An arginine, long and charged in a mostly nonpolar patch, marked one end of the target strand at the heart of this site. The target was an SDR family oxidoreductase from Actinomycetes, possibly a single domain of it. Every structure and binding outcome here came from computation, not measurement.

Target sequence: MARHTPGGVEVPRRPPADQTDYSAAKAGIIGLTKAAAKETAHHGVRVNATAPGLIRSPMTEAMPAHIWDAKLAEIPMRRAGEASEVASVALFLASDLASYLTGTVIEVTGGRHM

Starting binder: MKLKIRRERSSSGSGVIMLIIMLDAKDGKKRITLVKIREPSEEDPDEEPEIVEIVELEGDFTPEDVKAYVEEMLEEAQ

In silico complex, binder last:
Amino acid sequence: MARHTPGGVEVPRRPPADQTDYSAAKAGIIGLTKAAAKETAHHGVRVNATAPGLIRSPMTEAMPAHIWDAKLAEIPMRRAGEASEVASVALFLASDLASYLTGTVIEVTGGRHM
Amino acid sequence: MKLKIRRERSSSGSGVIMLIIMLDAKDGKKRITLVKIREPSEEDPDEEPEIVEIVELEGDFTPEDVKAYVEEMLEEAQ
């Protein structure tokens, strides 16, 4: 899905440095979230998403230590997140505190991919 | 209160890339759909993202209920 208008031969967007870490599938899901939000907003429906980074779980705790350490080095906060930390963002998005948010994707990554 | 849970799990791919939260709140009647999506394996094919779990809640649920379901979805999906 193109994100810019036809006839827009664009110079590199800011910041281009992290585009190699950004999957096309993730970009597509972000686009889907925004499109769904646009199509449903006049019916009072809000559509938002979270994009979790490295989250501690039985599966991720099973990875070899050197792989784990390499992943932590990519995270500015220098730790994995907990499932509850992502869930708290979902709680916020589901609450009236987020009443004017729709089409928003919130990364919950400890700063990875900035 | 009506509570629907539909759950599908994939044995392929790695972590969750998105959790889509669709909230429909109209005249005190609430419905929320939580959709967990996993990116296809990068080794193979550029297929569409996979929906691996859907949780629908309708009726008298609270934001804390949403938190509990999301937490479970993330702990079980990993």

The binder's second strand paired with the target's through backbone hydrogen bonds to R46, N48 and T50, while its helix lay against the target helix spanning A83 to A94. Each variant mutated the baseline, meaning the best binder so far.

### Variant 1

S12P changed a loop residue with no steady contact. K67I replaced a helix lysine that lay against target A87, S88 and L91, hydrogen bonding to S88, and E75S a loop glutamate beside target A83. The set was predicted to be neutral for binding. I67 kept A87 and L91, suggesting that the hydrogen bond was dispensable.

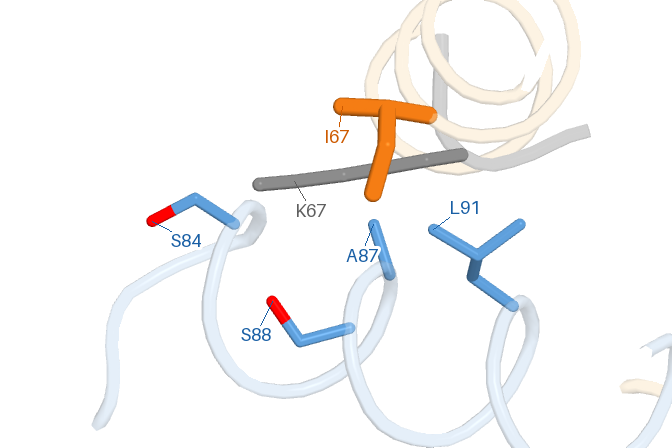
K67I near target A87, S88 and L91, with the old side chain gray, the new orange and the target blue. Here and below, any dashes link polar atoms that lie close in one sampled model; the text goes by what most predictions agree on, which may be fewer bonds.

### Variant 2

I17V, L19V and I20N altered the pairing strand. Binder L19 had bonded to the backbone of target T50, while I17 grazed P52 and I20 grazed I29 and V47. The modelled binder underperformed the baseline. V19 lacked that bond and all three new residues made only faint contact, so the pairing probably loosened.

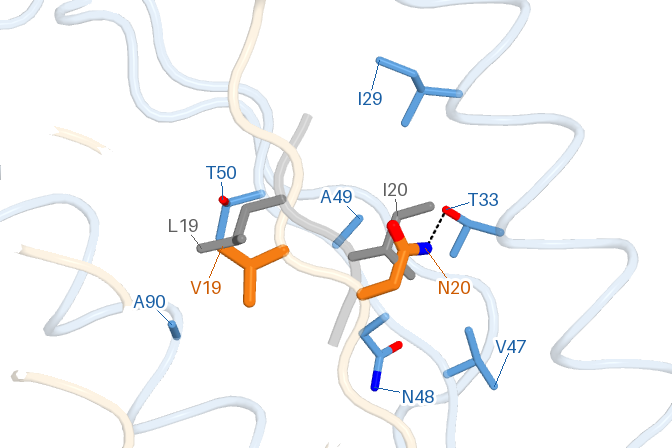
I20N and L19V beside target V47, N48, A49 and T50.

### Variant 3

P63V, L74Y and E75W replaced residues touching target L91, A83 with V86, and A83, respectively. Predicted affinity went down. V63 kept L91, but the aromatics reached toward target P52 and I55 to P58, and the binder repositioned. Their bulk may have pulled the helix off its seat.

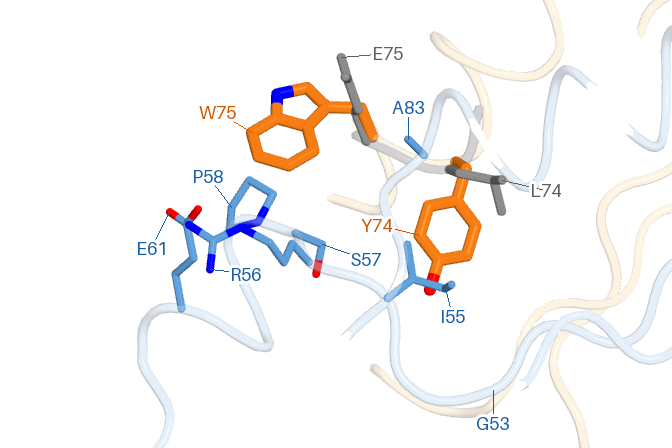
L74Y and E75W with target I55, R56, S57, P58 and A83.

### Variant 4

P63Y, K67T and E75F changed the residues resting on target L91, on A87, S88 and L91, and on A83. They made for a worse binder in the prediction. Y63 reached target S88, T67 gave up L91 and F75 found S57 and P58. The binder moved and its V70 lost target A90, again suggesting a poorly seated helix.

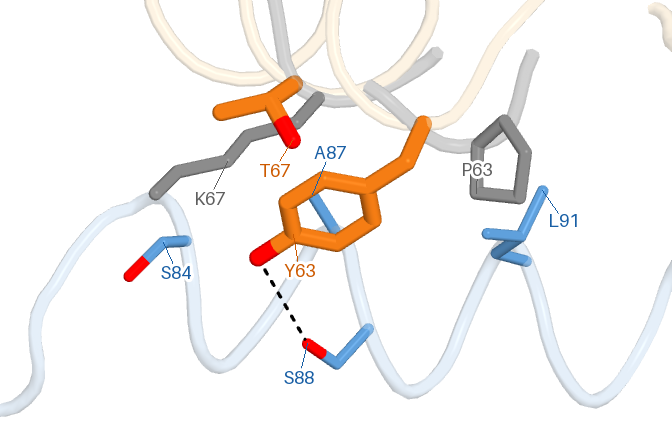
K67T and P63Y near target S84, A87, S88 and L91, with the old binder laid onto the new pose.

### Variant 5

I21V shortened a strand residue that bonded to the backbone of target N48 and touched A90 and L93. D24S and A25R replaced residues near target V45 and G44. With these in the binder, predicted affinity rose, and all three were carried forward. V21 kept its contacts and added target A94, S24 stayed on V45, and R25 approached D96. A snugger fit or better charge matching could explain the gain, though neither was isolated.

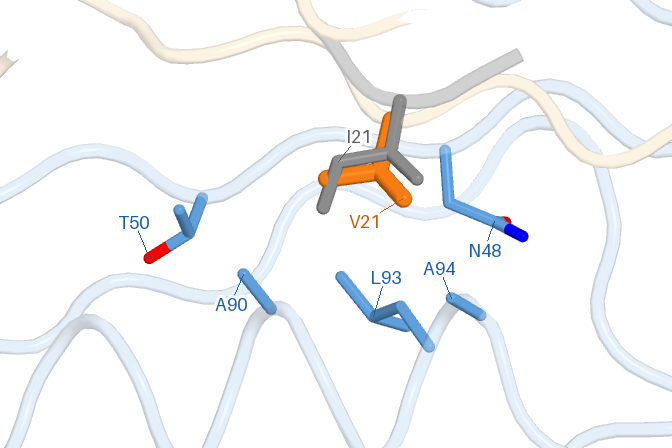
I21V among target N48, A90, L93 and A94.

### Variant 6

M18Y replaced a strand methionine touching target I29, A49 and V105. K30L changed a lysine grazing target A94 to D96, and V70L a helix valine on A87 and A90. The set was predicted to be strongly unfavorable. L70 kept its partners, but Y18 touched only target A25, the binder shifted and its L19 lost contact with T50. The rigid ring may not have fit where methionine had.

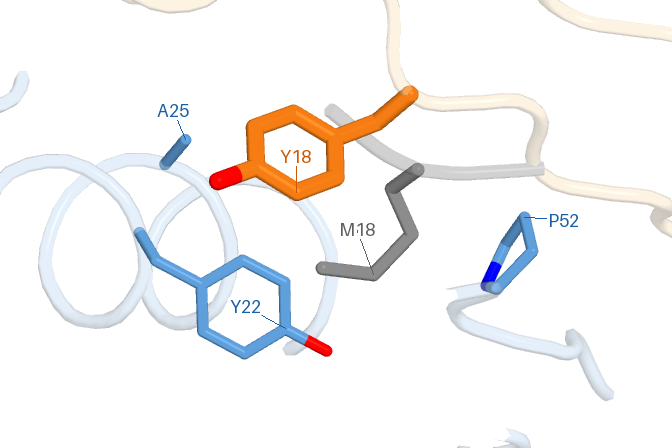
M18Y with target Y22, A25 and P52, the old binder laid onto the new pose.

### Variant 7

L3V changed a residue with no steady contact, L23F one bonded to the backbone of target R46, and K67I one lying on A87 and L91. The modelled binder outperformed the baseline and replaced it. F23 kept the bond and also rested against target R46 and A94, while I67 held the same partners. An aromatic ring suits arginine's flat face and aliphatic stem, making F23 a plausible but unproven contributor.

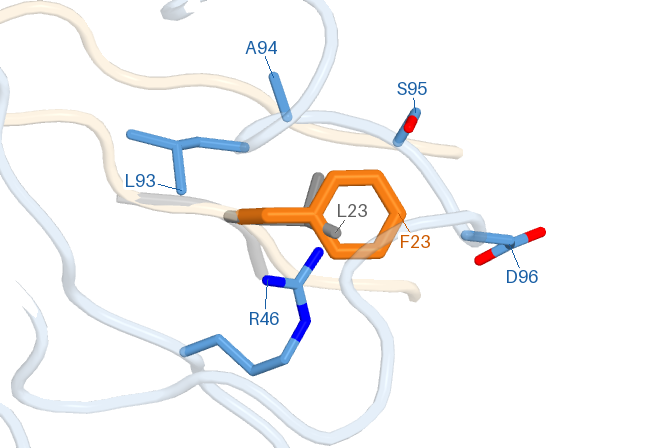
L23F beside target R46, L93 and A94.

### Variant 8

G15Q, D27K and A68E all changed residues without steady target contacts. Predicted affinity stayed flat, so the baseline stood. Only Q15 found a partner, target M59, and that peripheral contact apparently added little.

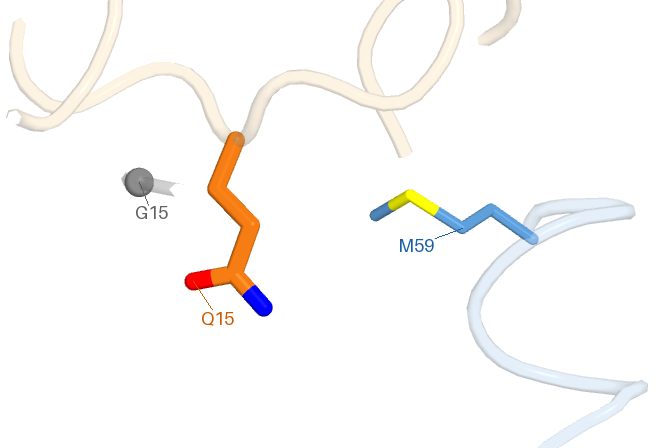
G15Q near target M59, with the old binder laid onto the new pose.

### Variant 9

I20N replaced an isoleucine on target I29, V21Q the valine bonded to N48 and nestled among A90, L93 and A94, and I32F a neighbor of A94. The prediction was a far worse binder. F32 kept A94, but both amides made only glancing contact, the backbone bonds to target N48 and T50 vanished, and the binder moved. Polar groups probably suited this greasy surface poorly.

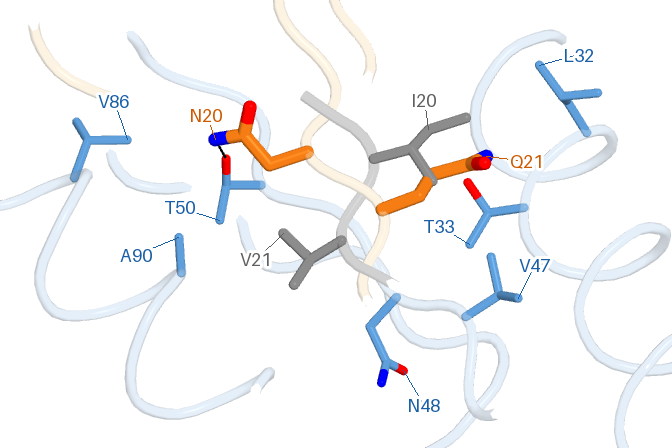
V21Q and I20N near target V47, N48, T50 and A90.

### Variant 10

S24K changed the residue on target V45, R25K an arginine now salt-bridged to D96, and E42D a glutamate close to the like-charged D21. Predicted affinity held, and the baseline was kept. K24 and K25 preserved those interactions. D42 withdrew from target D21 without evident benefit, so that repulsion was probably minor.

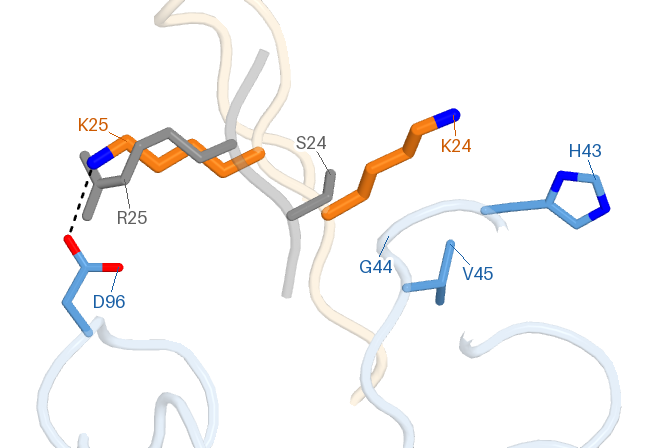
S24K and R25K with target G44, V45 and D96.

### Variant 11

V16P, M22A and F23L replaced strand residues touching target Y22 and A25, V47, and R46 and A94, respectively. The set was computed to be neutral and was not kept. P16 lost its contacts, A22 only brushed V47, and L23 kept A94 and the R46 backbone bond. The salt bridge to target D96 disappeared too, suggesting that neither it nor the ring was essential.

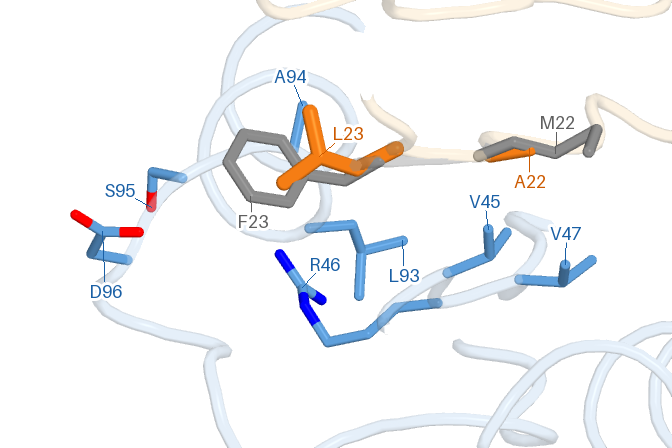
F23L and M22A near target R46, V47 and A94.

### Variant 12

V16W replaced the valine on target Y22 and A25, L19D the leucine bonded to T50, and L74I the leucine on A83 and V86. The modelled binder fell far short of the baseline. W16 moved to target A51, D19 kept the backbone bond, and I74 added P52 and I55. The contacts do not explain the drop, though burying a carboxylate could be costly.

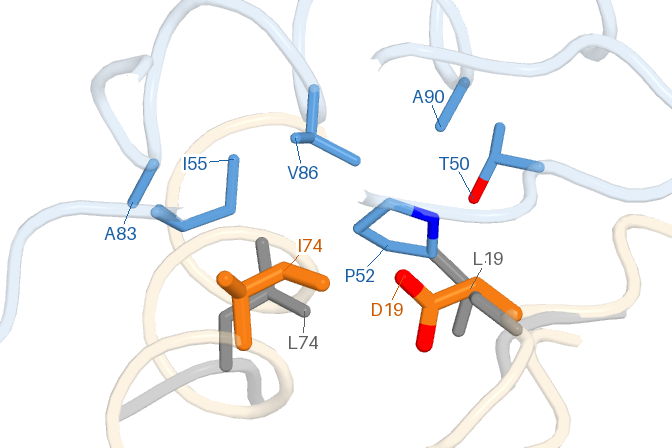
L74I and L19D among target T50, P52, I55, A83 and V86.

### Variant 13

F23L removed the ring on target R46 and A94, P49S changed a loop proline now without steady contact, and V66Y a helix valine on L91. Predicted affinity dropped sharply. L23 kept only its backbone bond, S49 grazed target A25, and Y66 touched A90 and L91, hydrogen bonding to the A90 backbone. Since F23L had been tolerated in variant 11, crowding by tyrosine or loss of the proline seemed likelier causes.

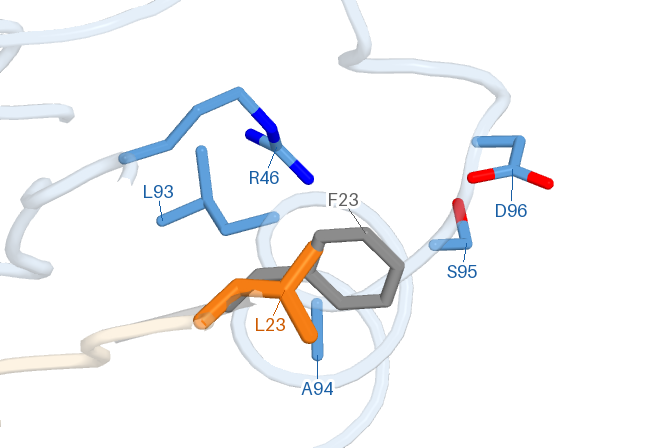
F23L beside target R46, L93 and A94.

### Variant 14

V21T changed the valine among target A90, L93 and A94, F23I the ring on R46 and A94, and P49M the noncontacting proline. Together they gave a worse predicted binder. I23 kept its partners and M49 gained target G28, I29 and L32, but T21 retained only its N48 backbone bond. Threonine is shaped like valine, so its hydroxyl was the likely liability.

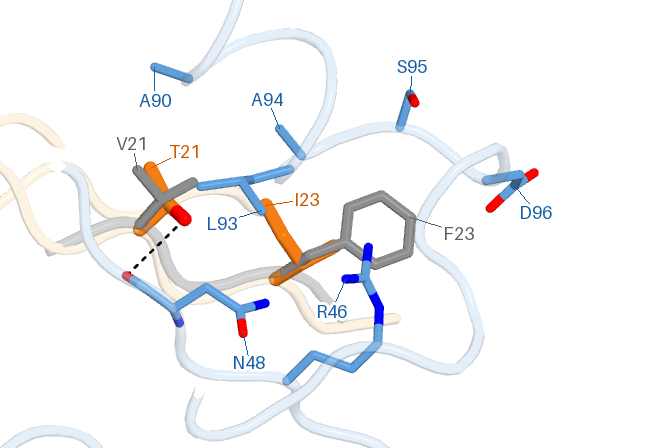
V21T and F23I with target R46, N48, A90, L93 and A94.

### Variant 15

M18S replaced the methionine spanning target A25, I29 and A51, L19W the leucine bonded to T50, and L74E the leucine on A83 and V86. Predicted affinity fell steeply. S18 kept only I29, W19 retained the bond and reached P52, and E74 sat among target P52, I55, A83 and V86. Lost nonpolar coverage and a charge in greasy surroundings probably both hurt.

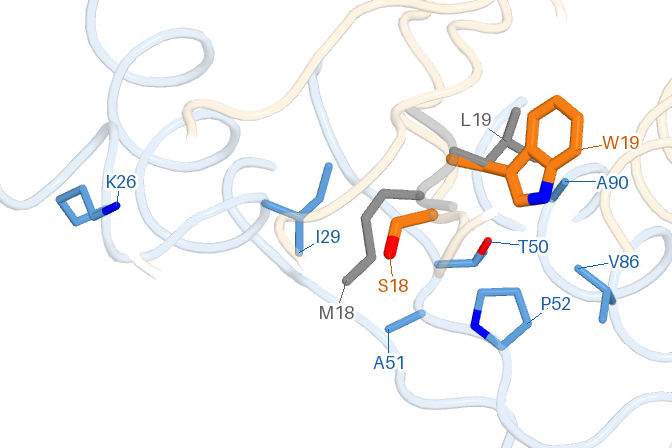
M18S and L19W near target I29, T50, A51 and P52.

### Variant 16

R25H changed the salt-bridge partner of target D96, I37M a residue grazing I29, and E39R one resting on target A25. The set was predicted to be neutral, leaving the baseline in place. H25 hydrogen bonded to D96, M37 settled against I29, and R39 stayed on A25, so these edge positions appeared permissive.

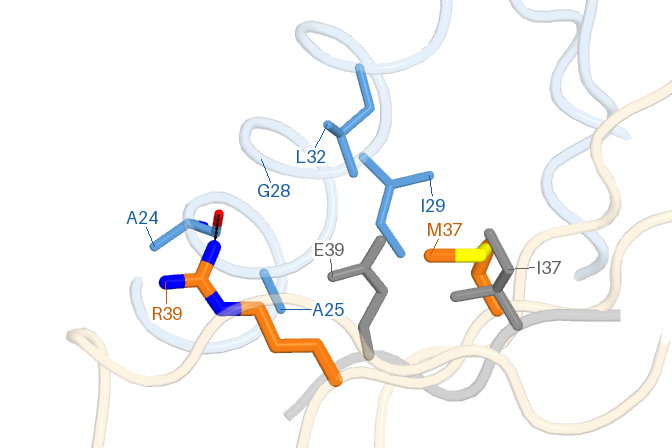
E39R and I37M beside target A25, G28 and I29.

### The best design and what the target wants

Variant 7 was the best overall, carrying L3V, I21V, L23F, D24S, A25R and K67I. It was predicted to bind better than the start, with a confidently modelled interface.

Final binder: MKVKIRRERSSSGSGVIMLIVMFSRKDGKKRITLVKIREPSEEDPDEEPEIVEIVELEGDFTPEDVIAYVEEMLEEAQ

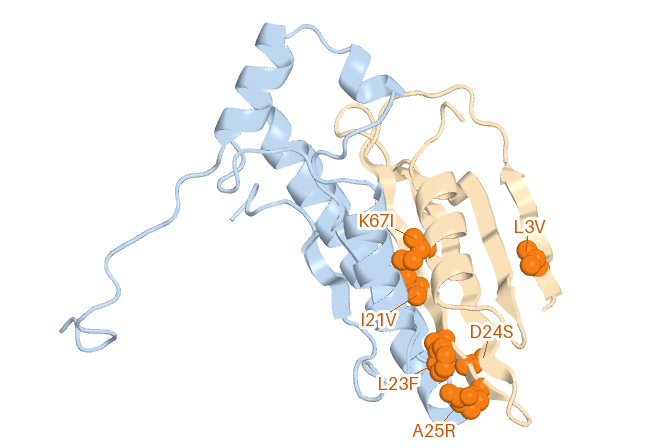
The final complex, with the target pale blue, the binder pale orange and side chains that differ from the start as orange spheres.

The predictions favored a strand whose positions 19, 21 and 23 paired with target T50, N48 and R46. Its core suited nonpolar side chains: methionine at 18, leucine at 19, isoleucine at 20 and valine at 21, facing target A90, L93 and A94. Phenylalanine at 23 covered target R46 and A94, although leucine could serve. On the helix, the predictions favored compact nonpolar residues, with binder P63, V66, I67, V70 and L74 covering target A83, V86, A87, A90 and L91. Binder positions 24, 25 and 39 accepted varied polar or charged residues.

Variants with polar residues at binder positions 18 to 21 or 74, or aromatics at 18, 19, 63, 66, 74 or 75, all had weaker predicted binding. Those mutations came in groups, so individual blame remained uncertain, but extra contacts at the rim did not appear to compensate for a disturbed core.